Substitutions in a minibinder against a DUF4303 domain-containing protein

The target is a DUF4303 domain-containing protein from Lachnospiraceae.

Target sequence: MEQFFLGLQPDIEKAVRHAMEKIRREIGKEHIYSAALVTDSDCITLFLAVNTEEALAKRDKADRTPERLAELQKYWPKELVDQVADGSFSLSRYVPDEWDYSDGTDSELNQISNQLYDQEATLSDADDDIYDEVHEQFQTWTGFFNG

Starting minibinder sequence: SLPNPFEVDGEEYEILSEIEDPDGDSEVRARNKKEKDKYLVVIKANGKYYPIKSDKVAYPIPTEQLNKLLQ

Co-folded model of the target and the binder:
Amino acid sequence: MEQFFLGLQPDIEKAVRHAMEKIRREIGKEHIYSAALVTDSDCITLFLAVNTEEALAKRDKADRTPERLAELQKYWPKELVDQVADGSFSLSRYVPDEWDYSDGTDSELNQISNQLYDQEATLSDADDDIYDEVHEQFQTWTGFFNG
Amino acid sequence: SLPNPFEVDGEEYEILSEIEDPDGDSEVRARNKKEKDKYLVVIKANGKYYPIKSDKVAYPIPTEQLNKLLQ
Repeated sequence: MEQFFLGLQPDIEKAVRHAMEKIRREIGKEHIYSAALVTDSDCITLFLAVNTEEALAKRDKADRTPERLAELQKYWPKELVDQVADGSFSLSRYVPDEWDYSDGTDSELNQISNQLYDQEATLSDADDDIYDEVHEQFQTWTGFFNG
Repeated sequence: SLPNPFEVDGEEYEILSEIEDPDGDSEVRARNKKEKDKYLVVIKANGKYYPIKSDKVAYPIPTEQLNKLLQ
């Protein structure tokens, strides 16, 4: 396990900086309010998601159309749909996989996750906890928990 | 605050991340303990919690670290 994660934190740091540089060229003058590392349960993918207040406003406006609200009501409780309609709840602000800006599948971040996934396949079928440890590495890089 | 783990619809979820914005709203991302590809996002706003299901796991970058990236 120790060799499995050797050098991972610096590699993530470099990959995030390169991803942000590329994404900022797309964003231009828009105002970034948040960014996140995004993965899946098996850590097969890893990407940087970024959003801006301008992009969020467009998404929130699109989510308040009658057509969109009718669609939401098929799957979501009425109380949530009413909150989307009156602007007190956003479907996008806190959901990074809905954000408009992200790096591509050929990015350094996605190469990191692909390499970790390939290495996991060589470790043994009996190590079911490896995904928890990979998630922990991604979470540790963000510094989200200060404990 | 949510206990860890917490229960939704009879299923336990362990908290993966939590971030509070300056307005006091927060985003909690959690993973189902039995179905490792099943995720929730829980939004706390105005004293209420709103679970939203997602197949993705996100680790928000804290504002201080984000500002360093943007310099």

All structures and changes in binding described here come from computer prediction, not from laboratory measurement.

Round 1. Q: What does alanine in place of Ser17, in the binder's second strand, do? A: The design ranks about the same. Serine rests against the target's Phe144, whereas alanine only grazes the target's Gln139, and binder Tyr59 stops packing against target His135. Neither lost contact seems essential, and the starting sequence remains the working design.

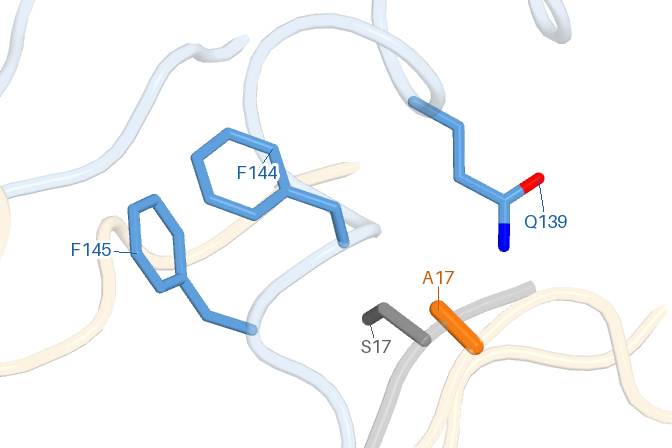
Alanine in place of Ser17 near target Gln139 and Phe144, with the old side chain gray, the new one orange and target residues blue. These views use one predicted model apiece and draw its polar contacts as dashes; the description keeps to bonds found in a majority of the models.

Round 2. Q: How does aspartate in place of Glu27, in the binder's third strand, fare? A: Predicted affinity is essentially unchanged. Glutamate lies against the target's Tyr94, which the shorter aspartate hardly reaches. That packing apparently contributes little, and the substitution is not kept.

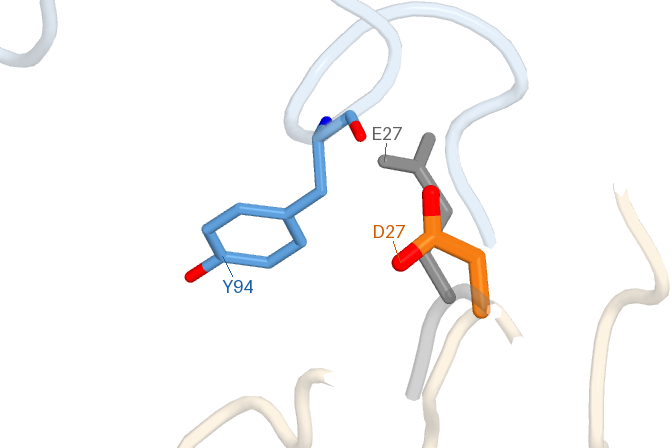
Aspartate in place of Glu27 beside target Tyr94, with the old binder laid onto the new pose.

Round 3. Q: What follows from proline in place of Ile61, in the loop after the binder's sixth strand? A: Predicted affinity falls sharply. Isoleucine makes a backbone hydrogen bond with the target's Ala35 and nestles against Ala35 and Trp141. Proline has no amide hydrogen to donate and restricts the backbone, so it may disrupt both pairing and packing, though the variant cannot be placed reliably enough to confirm this. Ile61 stays.

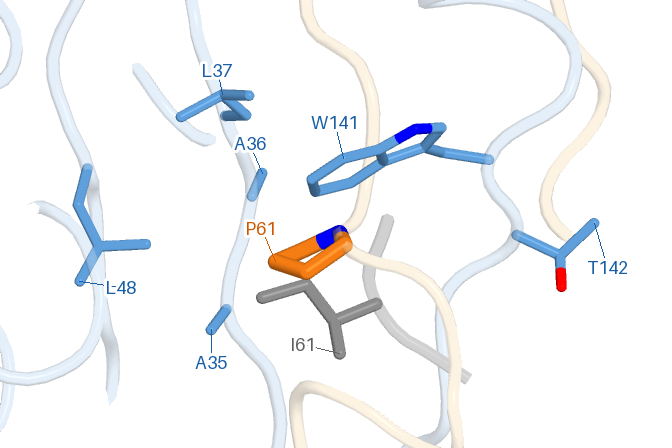
Proline in place of Ile61, with target Ala35, Leu37 and Trp141.

Round 4. Q: What about arginine in place of the binder's Glu27? A: The modelled interaction is about as strong as before. Arginine leans on the target's Tyr94 much as glutamate does. Since reversing the charge makes little difference, charge is probably not what matters here. The working design is unchanged.

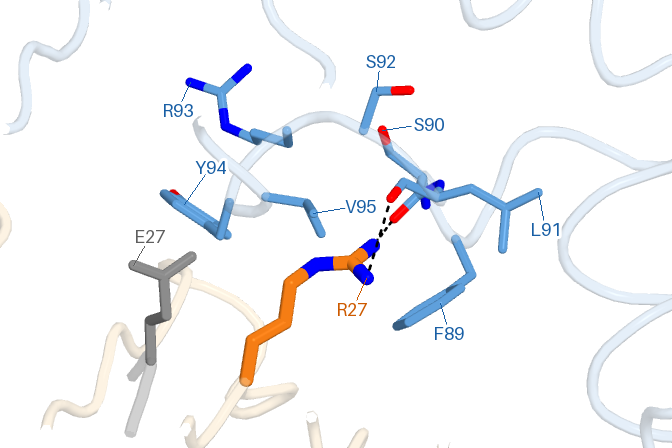
Arginine in place of Glu27, with target Phe89, Arg93 and Tyr94.

Round 5. Q: What happens with glutamate in place of the binder's Ile61? A: The design ranks far worse, and the substitution is dropped. Its position on the target is uncertain, so the new contacts are unknown. Glutamate can still form backbone hydrogen bonds, but it brings a charge to where isoleucine meets the target's nonpolar Ala35 and Trp141. Together with the proline result, this suggests a need for a hydrophobic side chain on a backbone able to pair.

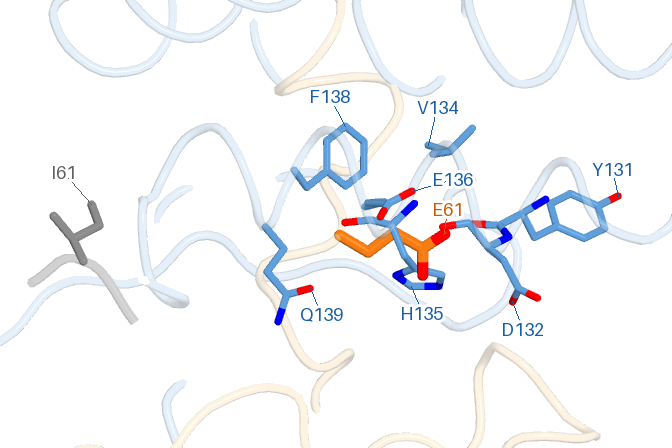
Glutamate in place of Ile61, laid onto the earlier design's pose, with target Tyr131, His135 and Phe138.

Round 6. Q: How does leucine in place of Ile19, in the binder's second strand, compare? A: It performs on a par with the working design in silico. Isoleucine has no consistent partner on the target, while leucine reaches Phe144. The added hydrophobic contact brings no evident benefit, so Ile19 remains.

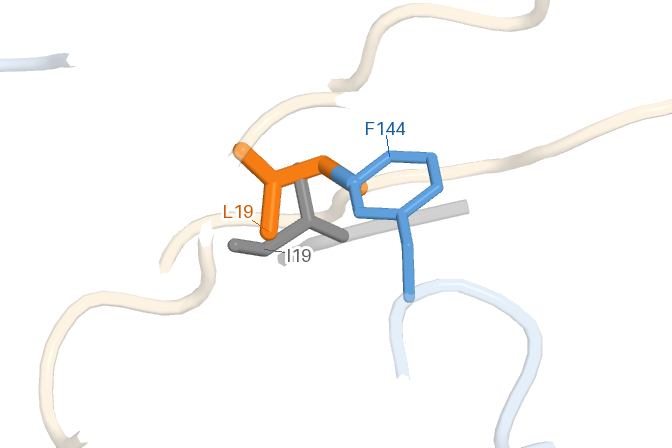
Leucine in place of Ile19 beside target Phe144.

Round 7. Q: What is the effect of asparagine in place of Pro62, in the loop leading to the binder's helix? A: It is predicted to impair binding. Proline sits against the target's Thr142, and with asparagine no dependable arrangement of the complex emerges. The rigid ring may both supply nonpolar contact and hold neighbouring Ile61 in position, jobs that a flexible polar residue would do less well. Pro62 is retained.

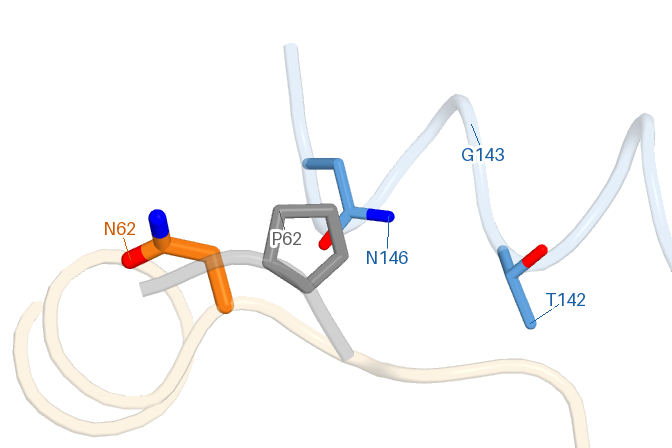
Asparagine in place of Pro62, with target Thr142, Gly143 and Asn146.

Round 8. Q: What does leucine in place of Gln71, the binder's last residue, do? A: Predicted affinity holds steady. Both residues merely brush the target's Arg24, so a more hydrophobic side chain seems to have little to work with. The substitution is set aside.

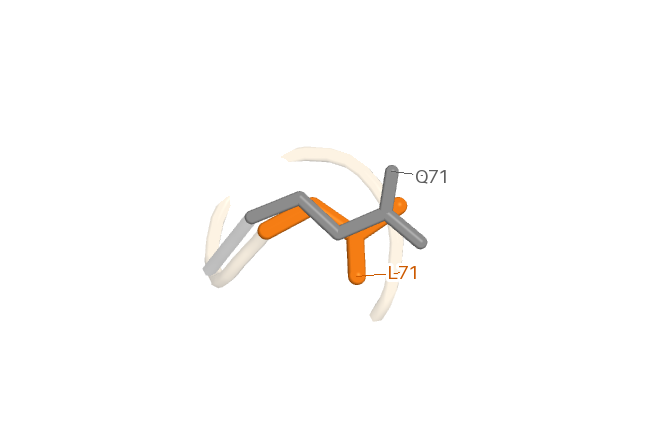
Leucine in place of Gln71, with no target residue close enough to draw.

Round 9. Q: How does lysine in place of Tyr59, in the binder's sixth strand, fare? A: It underperforms in silico. Tyrosine pairs its backbone with the target's Leu37, hydrogen-bonds to His135 and lies against His135, Phe138, Gln139 and Thr142. The lysine variant's placement is unreliable, but a slender, charged chain is probably a poor substitute for a broad ring across this helical surface. Tyr59 stays.

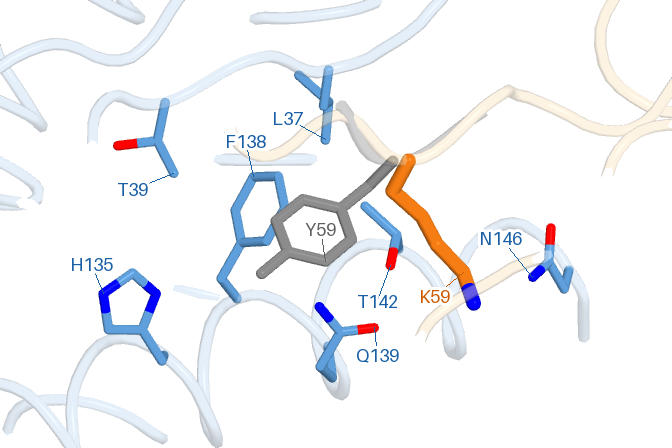
Lysine in place of Tyr59, with target Leu37, His135, Phe138 and Thr142.

Round 10. Q: What comes of alanine in place of Pro51, in the binder's fifth strand? A: The ranking hardly moves. Neither residue engages the target consistently. Binder Tyr59 loses its packing against target His135, as in round 1, again without apparent cost. The working design stays as it is.

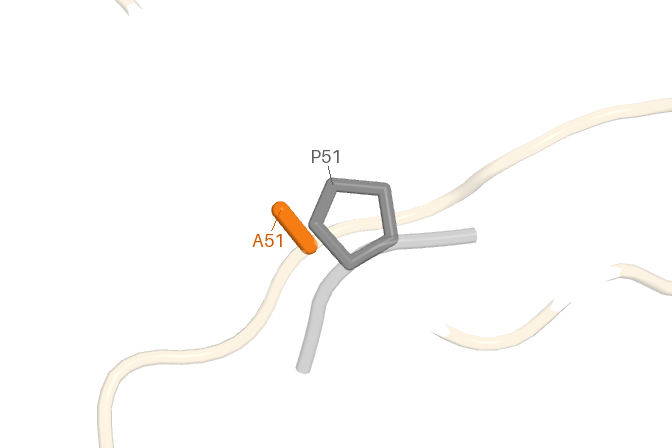
Alanine in place of Pro51, with no target residue near enough to show.

Round 11. Q: And methionine in place of the binder's Tyr50, in the same strand? A: No real change in binding is predicted. Tyrosine skims the target's Leu80 and Gln83, and methionine skims these and Phe89. Such light contact may explain why either is tolerated. Tyr50 remains.

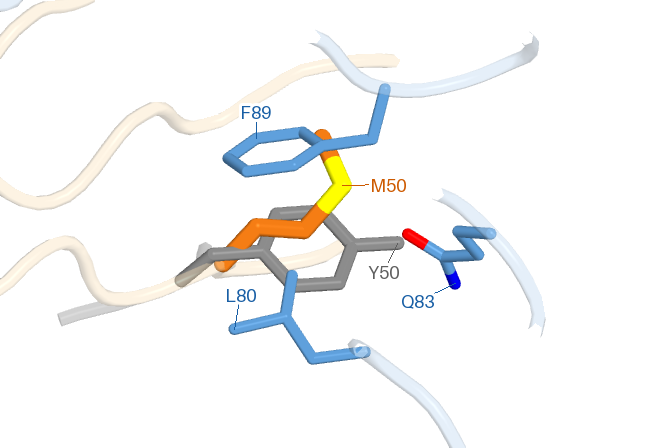
Methionine in place of Tyr50, with target Leu80, Gln83 and Phe89.

Round 12. Q: What happens with methionine in place of Arg29, in the binder's third strand? A: The modelled interaction gets stronger, and this becomes the working design. Arginine only grazes the target's Val95 and Pro96, and methionine has no lasting target contact. Elsewhere, binder Asp25 settles against target Tyr94, while binder Tyr59 loses its packing on target His135. Removing a bulky charge near nonpolar residues may help the strand settle, but the contacts offer no direct explanation.

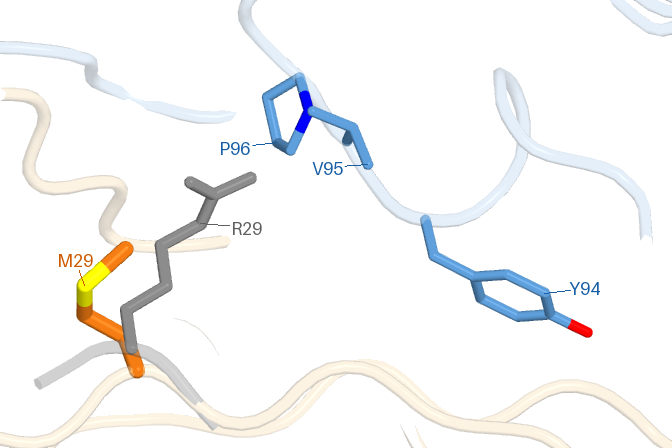
Methionine in place of Arg29, with target Tyr94, Val95 and Pro96.

Round 13. Q: What does tyrosine in place of Arg31, further along that binder strand, do? A: Predicted affinity falls. Arginine forms a salt bridge with the target's Asp132, whereas uncharged tyrosine finds no regular partner, and the binder shifts. Binder Leu16 loses its backbone hydrogen bond to target Gln139, and binder Asp21 its hydrogen bond and packing with target Tyr94. New contacts, from binder Ser54 to target Asp97 and binder Val57 to target Asp40, evidently do not compensate. Arg31 stays.

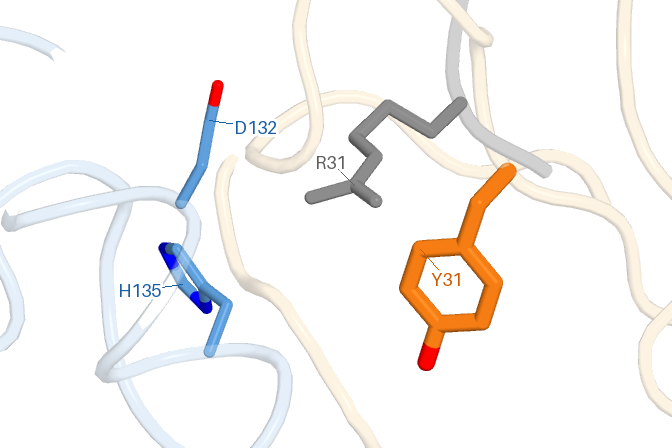
Tyrosine in place of Arg31, with target Asp132 and His135.

Round 14. Q: How does methionine in place of Glu18, in the binder's second strand, compare? A: It outperforms the working design in silico and is carried forward alongside Met29. Glutamate makes no sustained contact, while methionine lies against the target's Phe144, plausibly because a flexible nonpolar chain suits an aromatic ring. Binder Tyr50 and Tyr59 also gain packing on target Pro77 and His135, respectively, while binder Lys36 loses its packing on target Asp132. Reaching Phe144 did not help in round 6, so that contact may be only part of the reason.

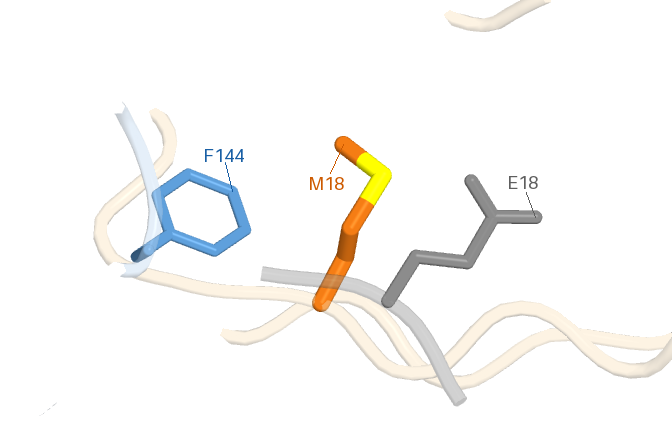
Methionine in place of Glu18 beside target Phe144.

Round 15. Q: With Met18 present, what does tyrosine in place of the binder's Arg31 do? A: The modelled interaction gets much weaker. Here arginine both bridges to the target's Asp132 and rests on His135, and tyrosine keeps neither contact. Binder Asp21 and Tyr39 lose hydrogen bonds to target Tyr94 and His135, respectively, and binder Asp25 comes away from Tyr94. Losses in both backgrounds suggest that the salt bridge helps steady the wider interface. Arg31 is retained.

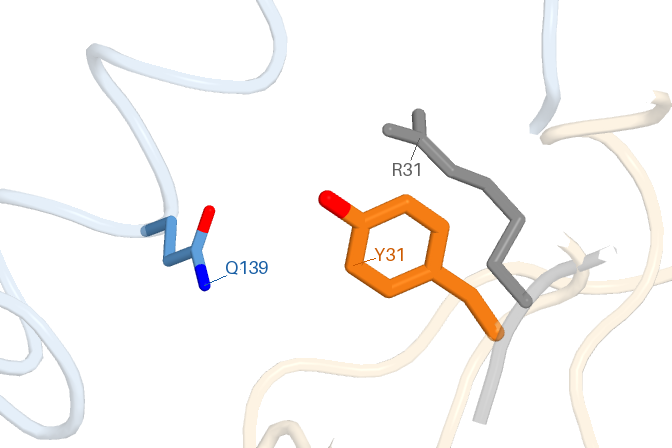
Tyrosine in place of Arg31, with target Gln139 and the old binder laid onto the new pose.

Round 16. Q: What follows from phenylalanine in place of Leu16, in the binder's second strand? A: The design ranks worse, so Leu16 stays. Phenylalanine keeps leucine's backbone hydrogen bond to the target's Gln139 and adds packing against that residue, while binder Lys36 regains contact with target Asp132. These gains do not explain the decline, although the larger ring may be an awkward fit.

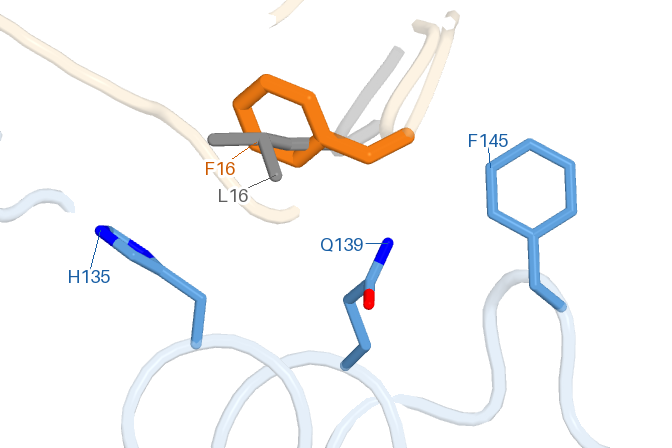
Phenylalanine in place of Leu16, with target His135, Gln139 and Phe145.

Round 17. Q: What is the effect of leucine in place of Val57, in the binder's sixth strand? A: It is predicted to impair binding and is not kept. The backbone pairing with the target's Thr39 survives, but valine's packing against target His135 goes. Binder Tyr59 also loses its packing on His135, and binder Ile43 on target Leu80. Valine is compact and favours strands, so it probably fits this paired edge better.

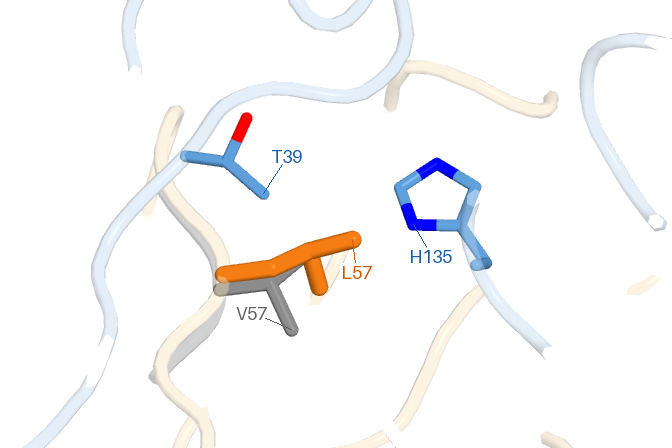
Leucine in place of Val57, with target Thr39 and His135.

Round 18. Q: How does serine in place of the binder's Glu27 fare? A: Predicted affinity rises sharply, and the substitution joins the working design. Serine still touches the target's Tyr94 and now also hydrogen-bonds to its backbone. Binder Asn46 gains a hydrogen bond to the backbone of target Ser88, and binder Lys56 packs against target Asp40. A short side chain with a hydroxyl may allow a close, bonded fit that aspartate and arginine did not achieve in the earlier background.

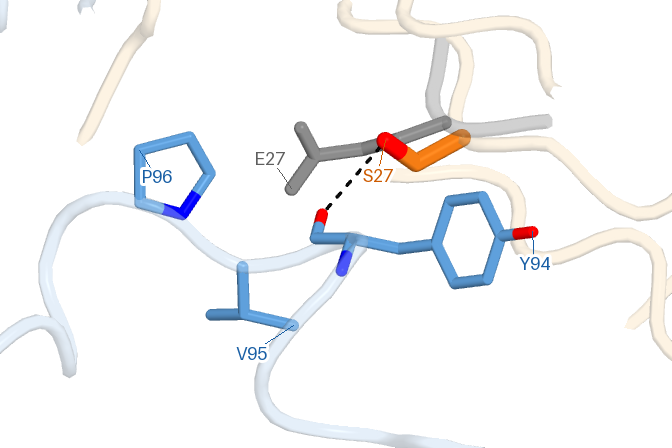
Serine in place of Glu27, with target Tyr94, Val95 and Pro96.

Round 19. Q: What happens with isoleucine in place of the binder's Ser27? A: It underperforms in silico, and serine stays. Isoleucine lies against the target's Tyr94 but has no hydroxyl to bond with its backbone, and binder Asn46 loses its bond to the backbone of target Ser88. Binder Arg31 gains packing on target Asp132, while binder Asp37 comes near the like-charged target Asp42. This supports the inference that serine's hydrogen bond matters more than packing alone.

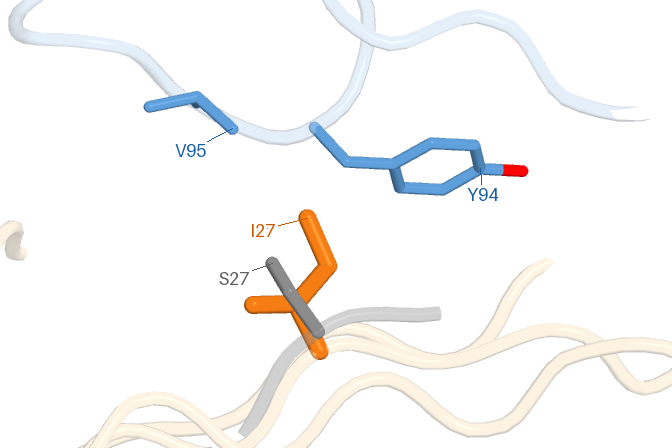
Isoleucine in place of Ser27, with target Tyr94 and Val95.

The best design overall comes from round 18 and carries Met18, Ser27 and Met29. It ranks far better than the start, and its interface is predicted with confidence.

Final sequence: SLPNPFEVDGEEYEILSMIEDPDGDSSVMARNKKEKDKYLVVIKANGKYYPIKSDKVAYPIPTEQLNKLLQ

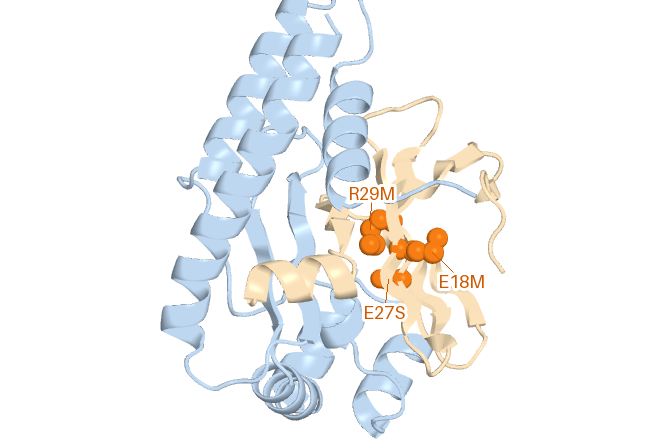
The whole final complex, with the target pale blue, the binder pale orange and side chains that differ from the start as orange spheres.

What does this target want from a binder? The predictions favor backbone pairing from binder positions 57, 59 and 61 to target Thr39, Leu37 and Ala35. Along that stretch they favor compact valine at 57, aromatic tyrosine at 59, hydrophobic isoleucine at 61 and rigid proline at 62. The binder's helix adds contacts, untested here, from Leu66, Leu69 and Leu70 to a target patch including Val16, Met20 and Ile32.

Across the binder's sheet, the predictions favor serine at 27 to bond with the target's Tyr94 backbone, arginine at 31 to meet target Asp132, methionine at 18 against target Phe144, and methionine over arginine at 29. They disfavor proline or glutamate at 61, lysine at 59, asparagine at 62, tyrosine at 31, and extra bulk at 16, 27 or 57. The substitutions tried at binder positions 17, 19, 50, 51 and 71 make little predicted difference.